Reading a nanobody interface with a CZB domain, mutation by mutation

The target is a CZB domain-containing protein from Anoxybacillus, modelled with this sequence: MIVGYETVRPEDVASHYQCRLGKWYFDEQTKKQLQGTPAYEKLNAPHERVHIAAKKAAEAYAKGDLKGAEAQLIELEQASIEVIRLIDELIEKVEKERTFETHLA

The binder is a nanobody, which starts with this sequence: QVQLVESGGGLVQAGGSLRLSCAASGSVLIFYDVGWYRQAPGKQRDFLAVIAGNGDTDYADSVKGRFTISRDNAKNTAYLQMNSLKVEDTAVYYCAAELIFGNRPDYWGQGTQVTVSS

This is the structural model for those sequences.
């Protein structure tokens, strides 16, 4: 579930995604385990889009540019959907491989 | 779909220690926050500790300082180190995994019994 954009401040939504996604993606254990996997590597572009949109939304909000902030929140949502889709693809691929390698459990 | 199996429970004297394991299969724990819970007979299931996919941890006040959650991603296993055990720690202990992103249900192990005797 995504926190409803209608019920939270734009800057809070952007900060939440940047913090959680960035911490997971750049964590050393995440990189160690998933580095080189195509679906994981494909995450780099939409992750950067989330980061940029979050930063621009915060900047627009800080100077009272509510229309600019809203535009960046739309971009943030689009990039976030792409991130979630790729993560789902990655998980499904890994689970399919793990199902065939049950002795590894 | 991740499957979780707890182990390491048993009988221990008060003041003693146990280490519980939560072995995962069918998926990898890096995608999940992993939590430990316990349930004594006739009571609600209580949260004890959580370790996030990036390694950040949090604890219930009742166990802070005595219990330590950890994970070994290479072994696809999470752990709960329980020190200074008390009779009131007697319960069935469960691990659970929650996907860090996405919309999937939580996954639960079958539980392991911990009995602390005086």
């Amino acid at each position: 579930m995504i926190v409803g954009y209608e019920t939270v401040r734009p800057e809070d939504v952007a900060s939440h995604y940047q913090c959680r996604l960035g911490k997971w993606y750049f964590d050393e254990q995440t990189k160690k385990q998933l580095q080189g996997t195509p679906a994981y590597e494909k995450l780099n572009a939409p992750h950067e889009r989330v980061h940029i949109a979050a930063k621009k939304a915060a900047e627009a909000y800080a100077k009272g540019d509510l229309k600019g902030a809203e535009a960046q929140l739309i971009e943030l949502e689009q990039a976030s959907i792409e991130v979630i889709r790729l993560i789902d693809e990655l998980i499904e691929k890994v689970e399919k491989e793990r199902t065939f390698e049950t002795h590894l459990a | 779909q991740v499957q979780l199996v707890e182990s390491g429970g048993g009988l221990v004297q008060a003041g003693g220690s146990l280490r519980l394991s939560c072995a995962a299969s069918g998926s990898v724990l890096i995608f999940y926050d992993v939590g430990w819970y316990r349930q004594a007979p006739g009571k609600q299931r209580d949260f004890l500790a959580v370790i996030a996919g990036n390694g950040d941890t949090d604890y219930a006040d009742s166990v802070k300082g005595r219990f330590t959650i950890s994970r070994d991603n290479a072994k696809n296993t999470a752990y709960l180190q329980m020190n200074s055990l008390k009779v009131e720690d007697t319960a069935v202990y469960y691990c659970a995994a929650e996907l860090i992103f996405g919309n999937r249900p939580d996954y639960w192990g079958q539980g392991t019994q911990v009995t602390v005797s005086s």

The site is mostly helical. In the binder's CDR1 loop, Phe31 sits among target Trp24, Leu34, Leu90, Ile91 and Val94, while in CDR3, Phe101 rests against target Arg20, Leu21 and Ile87. Around this largely hydrophobic surface, binder Asp33 and Asp56 form salt bridges with target Arg20 and Lys23, respectively. Every structure here, and every gain, loss or lack of change, is computed rather than measured. Residues belong to the binder unless marked as the target's.

Trial 1 combines Gly53→Pro in CDR2 with Phe101→His in CDR3 and is predicted to weaken binding relative to the start. Gly53 only grazes target Asp27, whereas Phe101 lies against target Arg20, Leu21 and Ile87. The more polar histidine may suit that patch poorly, and proline may strain its loop, but the variant cannot be placed reliably enough to tell.

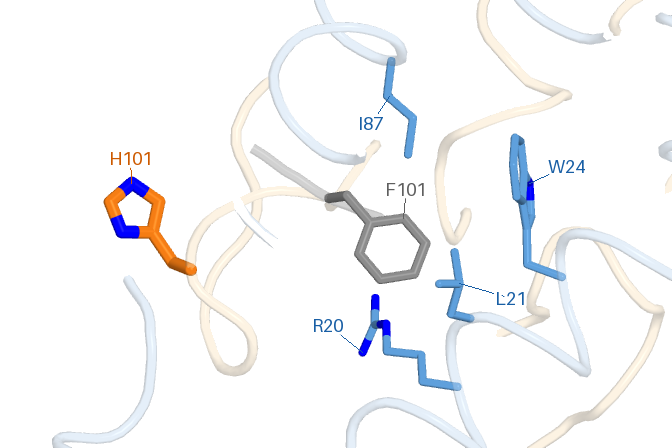
Phe101→His, laid onto the earlier pose, with the old side chain gray, the new one orange, and target Arg20, Leu21, Trp24 and Ile87 blue. Here and below, any dashes link polar atoms that lie close in one sampled model; the text counts only contacts that most of the models share.

Trial 2 makes Leu99→Pro and Ile100→Val in CDR3, which together are expected to reduce affinity. Proline gives up leucine's contact with target Ile91. Valine only brushes target Arg20 and Trp24, where isoleucine has a backbone hydrogen bond and a packing contact. New interactions elsewhere, with target Gln29, Asp88 and Ile91, apparently fail to compensate.

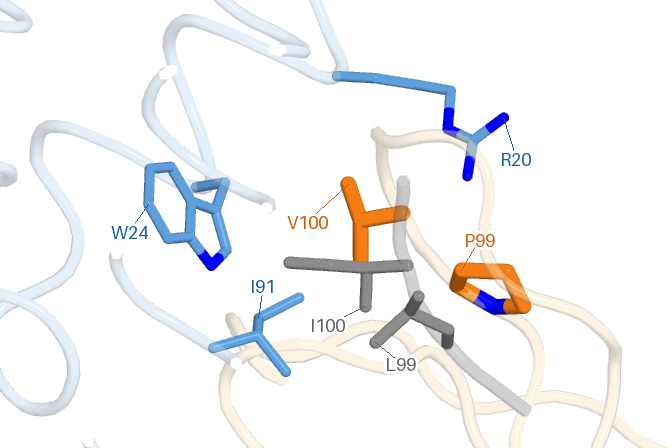
Leu99→Pro and Ile100→Val with target Arg20, Trp24 and Ile91.

In trial 3, Ile100→Tyr and Phe101→Tyr are predicted to weaken binding greatly. The original residues cover target Arg20, Leu21, Trp24 and Ile87, and adjacent tyrosines may be too bulky there. No dependable model of the complex emerges, and neither mutation can be singled out.

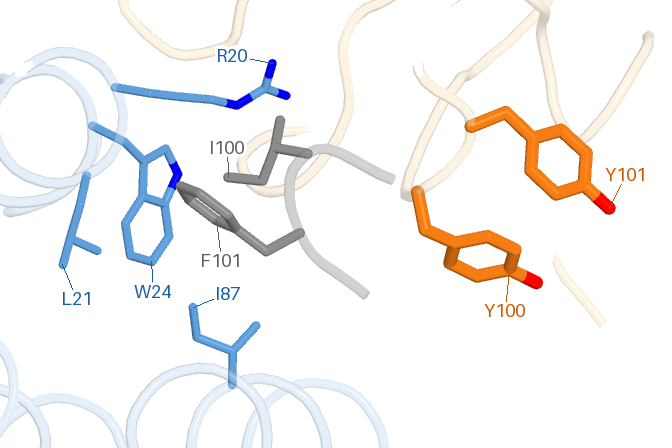
Ile100→Tyr and Phe101→Tyr, laid onto the earlier pose, with target Arg20, Leu21, Trp24 and Ile87.

Trial 4 pairs Asp33→Asn in CDR1 with Asp56→Glu in CDR2, and the expected result is reduced affinity. Asparagine removes the charge that pairs with target Arg20, while glutamate lengthens the side chain that meets target Lys23. Either could disturb a salt bridge, though the variant's position on the target is uncertain.

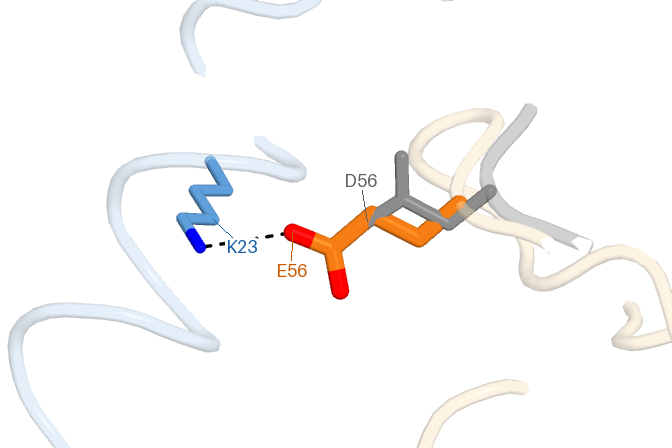
Asp56→Glu with target Lys23.

Trial 5, Ser27→Asn in CDR1 with Gly102→Pro in CDR3, is predicted to weaken binding. Ser27 hydrogen-bonds to target Glu95; asparagine still lies against that residue, but the bond now involves the backbone. Proline loses glycine's faint contact with target Ile84. The nanobody also docks differently, so these local changes may be only part of the explanation.

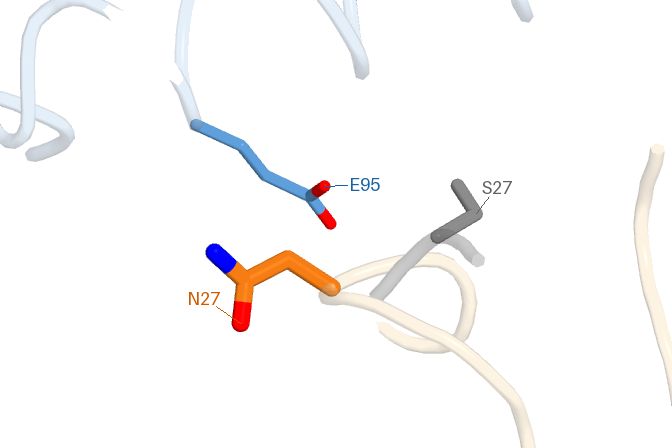
Ser27→Asn with target Glu95, the old binder laid onto the new pose.

Trial 6 introduces Glu98→Arg and Phe101→Tyr in CDR3 and is predicted to strengthen binding. Glu98 has no steady partner, but arginine hydrogen-bonds to the backbone of target Val3, despite approaching the like charge of target Arg20. The ring at 101 leaves target Arg20 and Leu21, lies against target Ile84 and Ile87, and gains a hydrogen bond to target Asp88.

As the nanobody shifts, Ile100 reaches target Ile87, Gly102 gains a backbone hydrogen bond to target Arg20, and Leu99 leaves target Ile91. The new polar bonds may explain the gain, but the credit cannot be divided between the mutations. Both are carried forward in the best design so far.

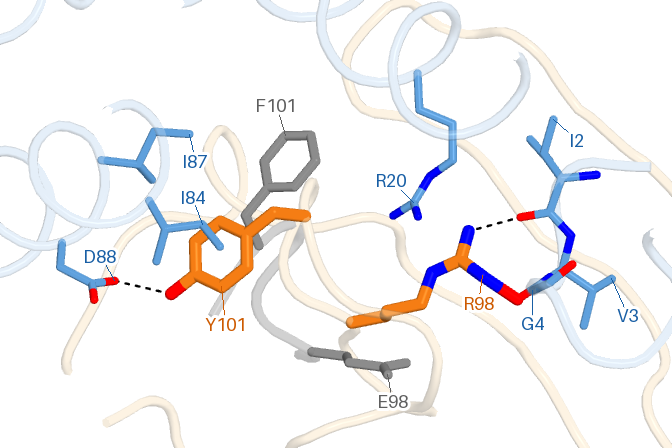
Glu98→Arg and Phe101→Tyr with target Val3, Arg20, Ile84, Ile87 and Asp88.

In trial 7, Val28→Thr in CDR1 and Tyr101→Phe are expected to reduce affinity sharply. Valine touches target Val94 and target Arg98, and the more polar threonine keeps only the former. Phenylalanine gives up the bond to target Asp88 and settles against target Tyr17 and Ile87. Ile30 also trades target Gln29 and Thr30 for Leu34, suggesting that CDR1 sits differently.

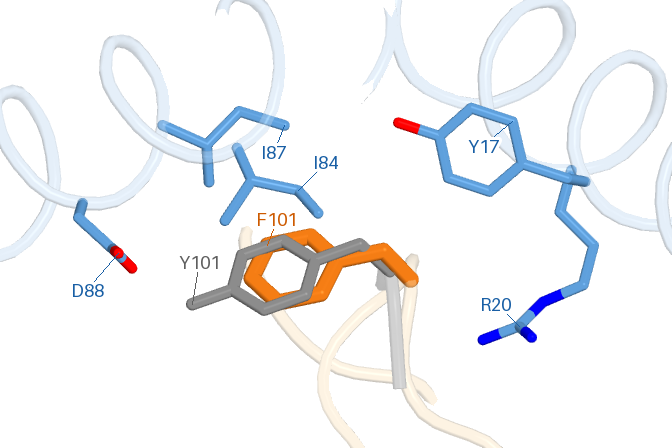
Tyr101→Phe with target Tyr17, Arg20, Ile84, Ile87 and Asp88.

Trial 8 joins Phe31→Trp to Ile100→Val and is predicted to weaken binding substantially. Tryptophan keeps phenylalanine's hydrophobic neighbours and adds a hydrogen bond to target Glu95. However, Gln1 and Ser27 lose interactions with that glutamate, Val28 leaves target Val94, and the shorter Val100 misses target Ile87. A new hydrogen bond evidently need not repay the packing lost around it.

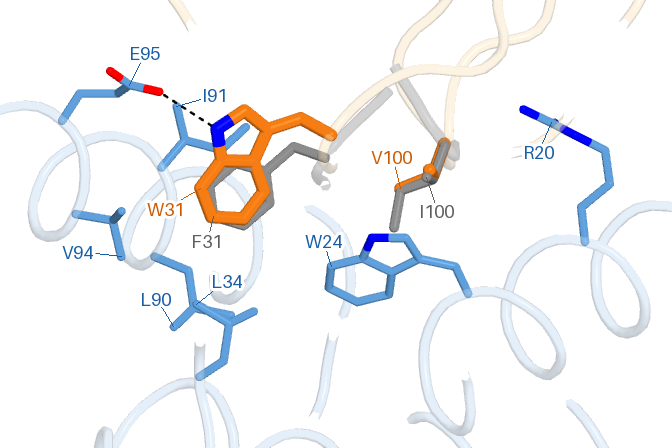
Phe31→Trp and Ile100→Val with target Arg20, Trp24, Leu34, Leu90, Ile91, Val94 and Glu95.

Trial 9, Pro105→Tyr in CDR3, leaves predicted binding about the same and is not kept. Neither residue steadily touches the target, which fits the outcome. Elsewhere, Asn54 gains contact with target Lys23 while Ile100 loses target Ile87.

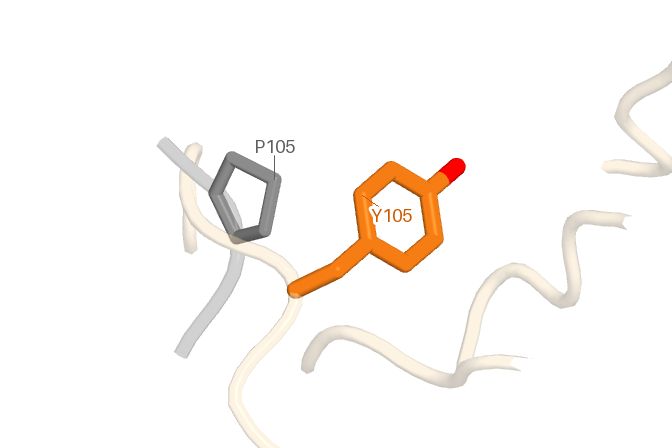
Pro105→Tyr, with no target residue near enough to draw.

Trial 10 makes Gly26→Leu in CDR1 and Leu99→Ile in CDR3, and is expected to reduce affinity greatly. In the best design so far, Gly26 skims target Glu95 and Leu99 has a backbone hydrogen bond to target Arg20. Losing glycine's flexibility or adding a branch near the backbone could distort these loops, but there is no trustworthy pose to confirm it.

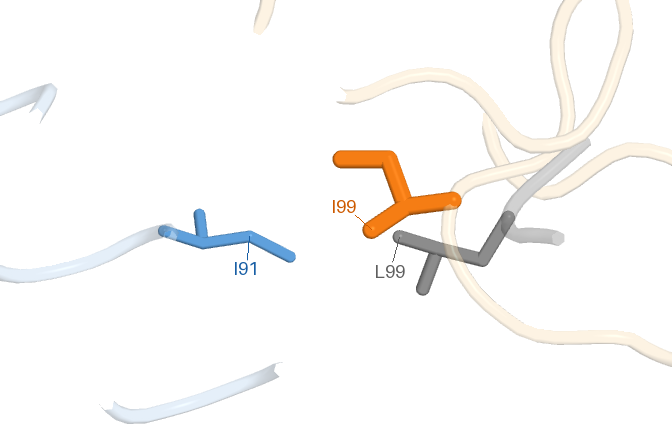
Leu99→Ile, laid onto the earlier pose, with target Ile91.

In trial 11, Ser27→Trp and Tyr101→Trp are predicted to weaken binding severely. The outgoing residues hydrogen-bond to target Glu95 and Asp88, respectively. Large indole rings may not fit in their place, although the new contacts remain unresolved.

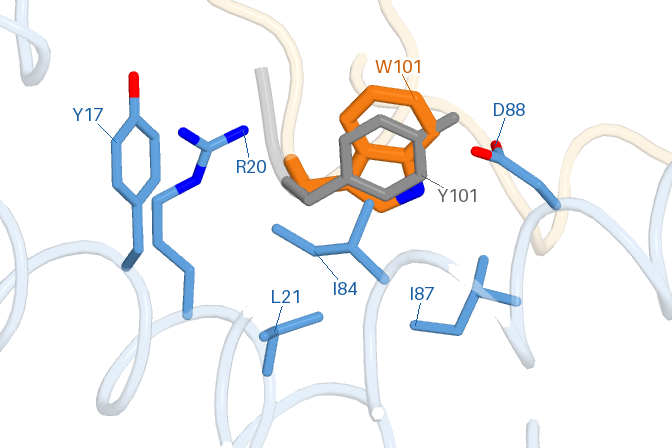
Tyr101→Trp with target Tyr17, Arg20, Leu21, Ile84, Ile87 and Asp88.

Trial 12 combines Arg98→Phe with Ile100→Leu, and expected affinity falls steeply. Phenylalanine's side chain cannot supply arginine's hydrogen bond to target Val3, and leucine changes the shape presented to target Trp24 and Ile87. Both are only possible causes, since the variant finds no convincing placement.

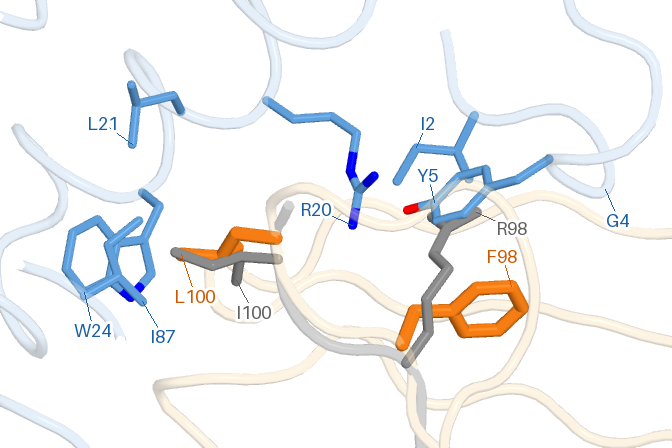
Arg98→Phe and Ile100→Leu with target Ile2, Gly4, Tyr5, Arg20, Leu21, Trp24 and Ile87.

Trial 13 makes Leu99→Ser alone and is predicted to weaken binding. The backbone hydrogen bond to target Arg20 survives, so the contacts do not explain the loss. Leucine's hydrophobic bulk may help support CDR3.

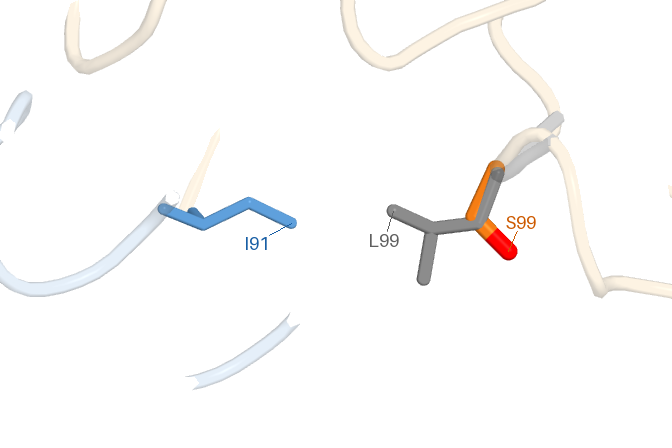
Leu99→Ser with target Ile91.

In trial 14, Ala52→Tyr in CDR2 and Ile100→Leu are expected to reduce affinity. Alanine has no steady partner, whereas tyrosine hydrogen-bonds to the backbone of target Gly4; Phe47 and Asn54 also reach target Tyr5 and Lys23. Leucine keeps target Arg20 and Trp24 but loses target Ile87. That loss may outweigh the additions, or tyrosine may carry a cost of its own.

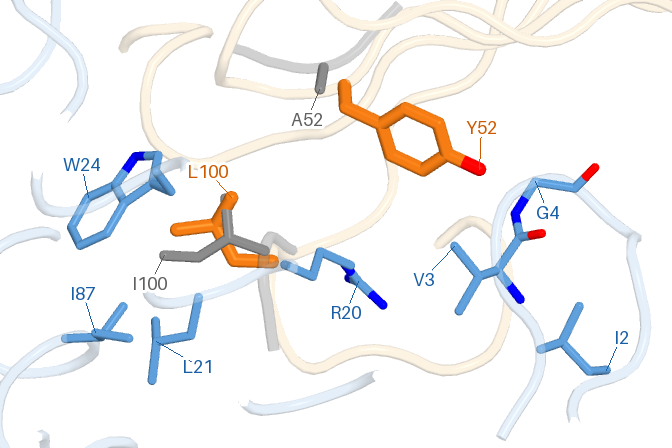
Ala52→Tyr and Ile100→Leu with target Ile2, Val3, Gly4, Arg20, Leu21, Trp24 and Ile87.

Trial 15, Val50→Ala in CDR2, is expected to leave affinity essentially unchanged and is not adopted. Valine rests on target Val3, while alanine merely grazes target Ile2. The valine contact therefore seems to contribute little.

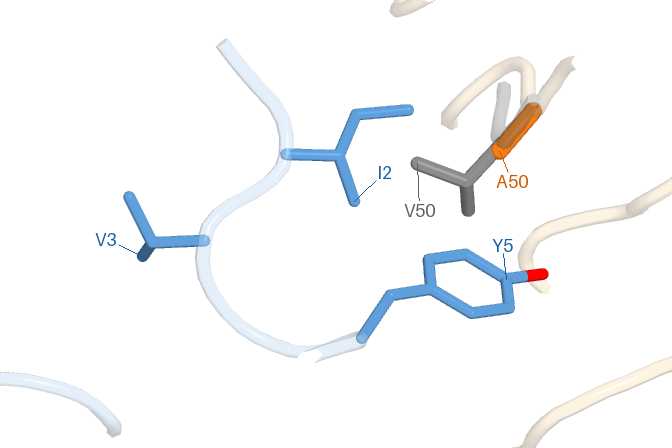
Val50→Ala with target Ile2, Val3 and Tyr5.

Trial 16 makes Gly53→Arg, which is predicted to be about neutral for binding and is not retained. Where glycine hardly reaches target Asp27, arginine forms a salt bridge with it, lies against target Trp24, and hydrogen-bonds to target Gln29, Thr30 and Gln33. Meanwhile Ile30 exchanges target Gln29 and Thr30 for Leu34, which Phe31 loses. Arginine may largely be taking over surface that CDR1 already uses.

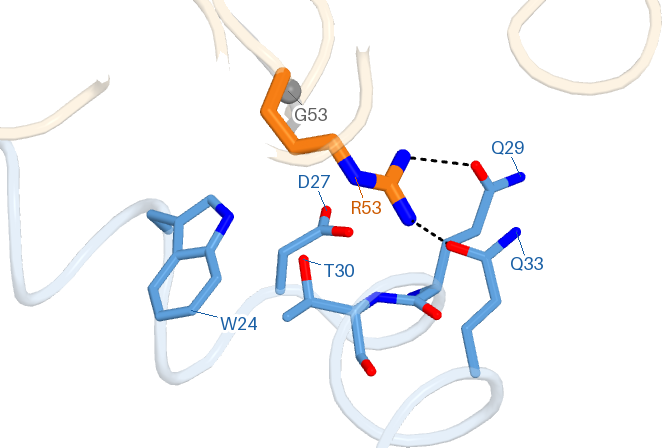
Gly53→Arg with target Trp24, Asp27, Gln29, Thr30 and Gln33.

Trial 17 pairs Val28→Ala with Tyr101→Phe and is expected to enhance affinity. Alanine only brushes valine's partners, target Val94 and target Arg98. Phenylalanine gives up target Ile84 and Asp88 to nestle among target Tyr17, Arg20, Leu21, Trp24 and Ile87. The pose shifts: Ser27 gains a backbone hydrogen bond to target Arg98, Ile30 adds target Leu34, and Asn54 moves from target Asp27 to Lys23. Target Arg20 loses both its salt bridge with binder Asp33 and its like-charge encounter with binder Arg98.

This variant differs from that of trial 7 only at position 28, so alongside Phe101, alanine is strongly preferred to threonine. Perhaps the smaller residue lets the loops settle. Both mutations enter the best design so far.

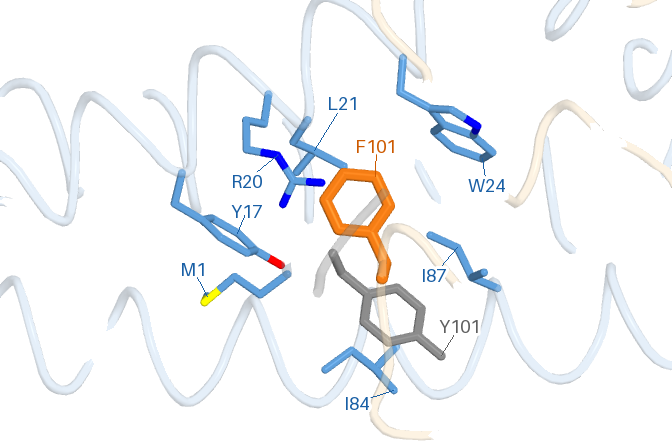
Tyr101→Phe with target Met1, Tyr17, Arg20, Leu21, Trp24, Ile84 and Ile87.

In trial 18, Ser27→Gly and Phe31→Gly are predicted to weaken binding greatly. Ser27 meets target Glu95 and target Arg98, and Phe31 fills the hydrophobic patch around target Trp24 and Ile91. The variant cannot be docked with confidence, but glycines would plausibly empty that patch and loosen CDR1.

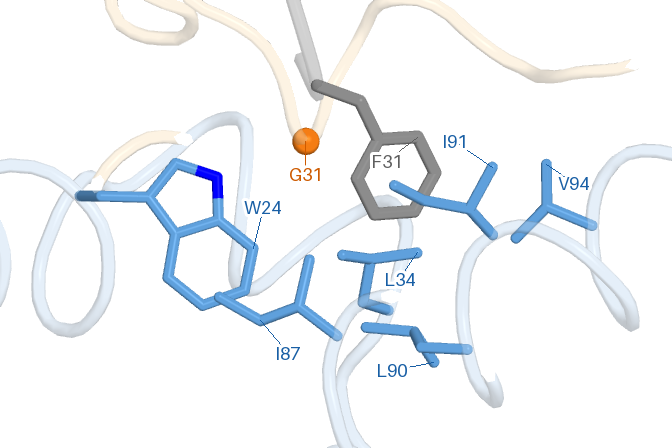
Phe31→Gly with target Trp24, Leu34, Ile87, Leu90, Ile91 and Val94.

Trial 19 makes Asp33→Glu in CDR1 and is predicted to strengthen binding. Aspartate lies against target Ile2, whereas glutamate hydrogen-bonds to target Tyr5, and binder Arg98 gains contact with that isoleucine. The extra methylene probably brings the same charge within reach of a more suitable, polar partner. The mutation is kept.

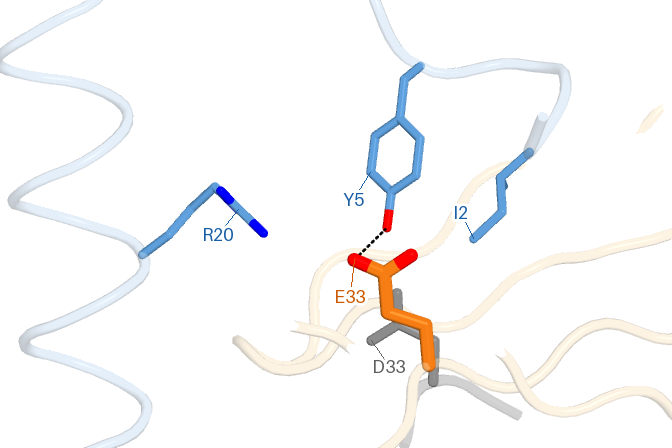
Asp33→Glu with target Ile2, Tyr5 and Arg20.

The overall best design carries Val28→Ala, Asp33→Glu and Glu98→Arg, with position 101 back at phenylalanine. Its interface is modelled with confidence, and it is predicted to bind far more strongly than the start. Its sequence is: QVQLVESGGGLVQAGGSLRLSCAASGSALIFYEVGWYRQAPGKQRDFLAVIAGNGDTDYADSVKGRFTISRDNAKNTAYLQMNSLKVEDTAVYYCAARLIFGNRPDYWGQGTQVTVSS

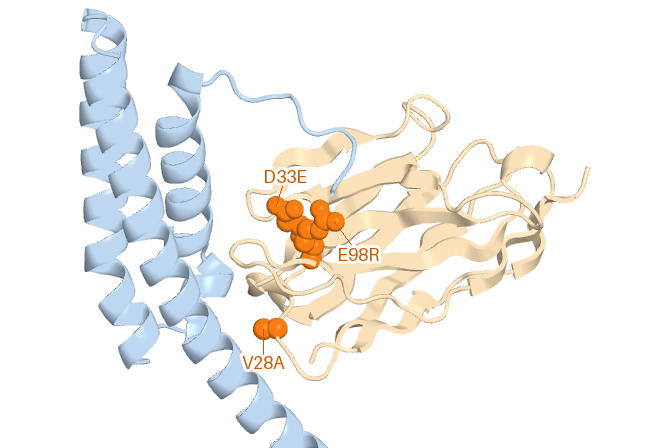
The final complex, with the target pale blue, the binder pale orange, and side chains that differ from the start as orange spheres.

Against this target, the predictions favor phenylalanines at binder positions 31 and 101, both touching target Trp24 and Ile87. Phe31 extends toward target Leu34, Leu90, Ile91 and Val94, with Ile30 packing alongside, and Phe101 toward target Tyr17, Arg20 and Leu21. Tyrosine can also serve at 101, depending on the rest of the design. Leu99 and Ile100 are best retained: every variant that replaces either fares worse, though only Leu99→Ser is tested alone.

Around this core, the predictions favor serine at 27 beside target Glu95, alanine at 28, and long charged side chains facing the target's N-terminal loop: glutamate at 33 for target Tyr5 and, on less direct evidence, arginine at 98 against target Met1 and Ile2. They give no reward for the added contacts of arginine at 53. With the caution that these mutations come in pairs, they disfavor prolines at 53, 99 and 102, tryptophans at 27, 31 and 101, histidine at 101, threonine at 28, and stripping the CDR1 contact residues down to glycine.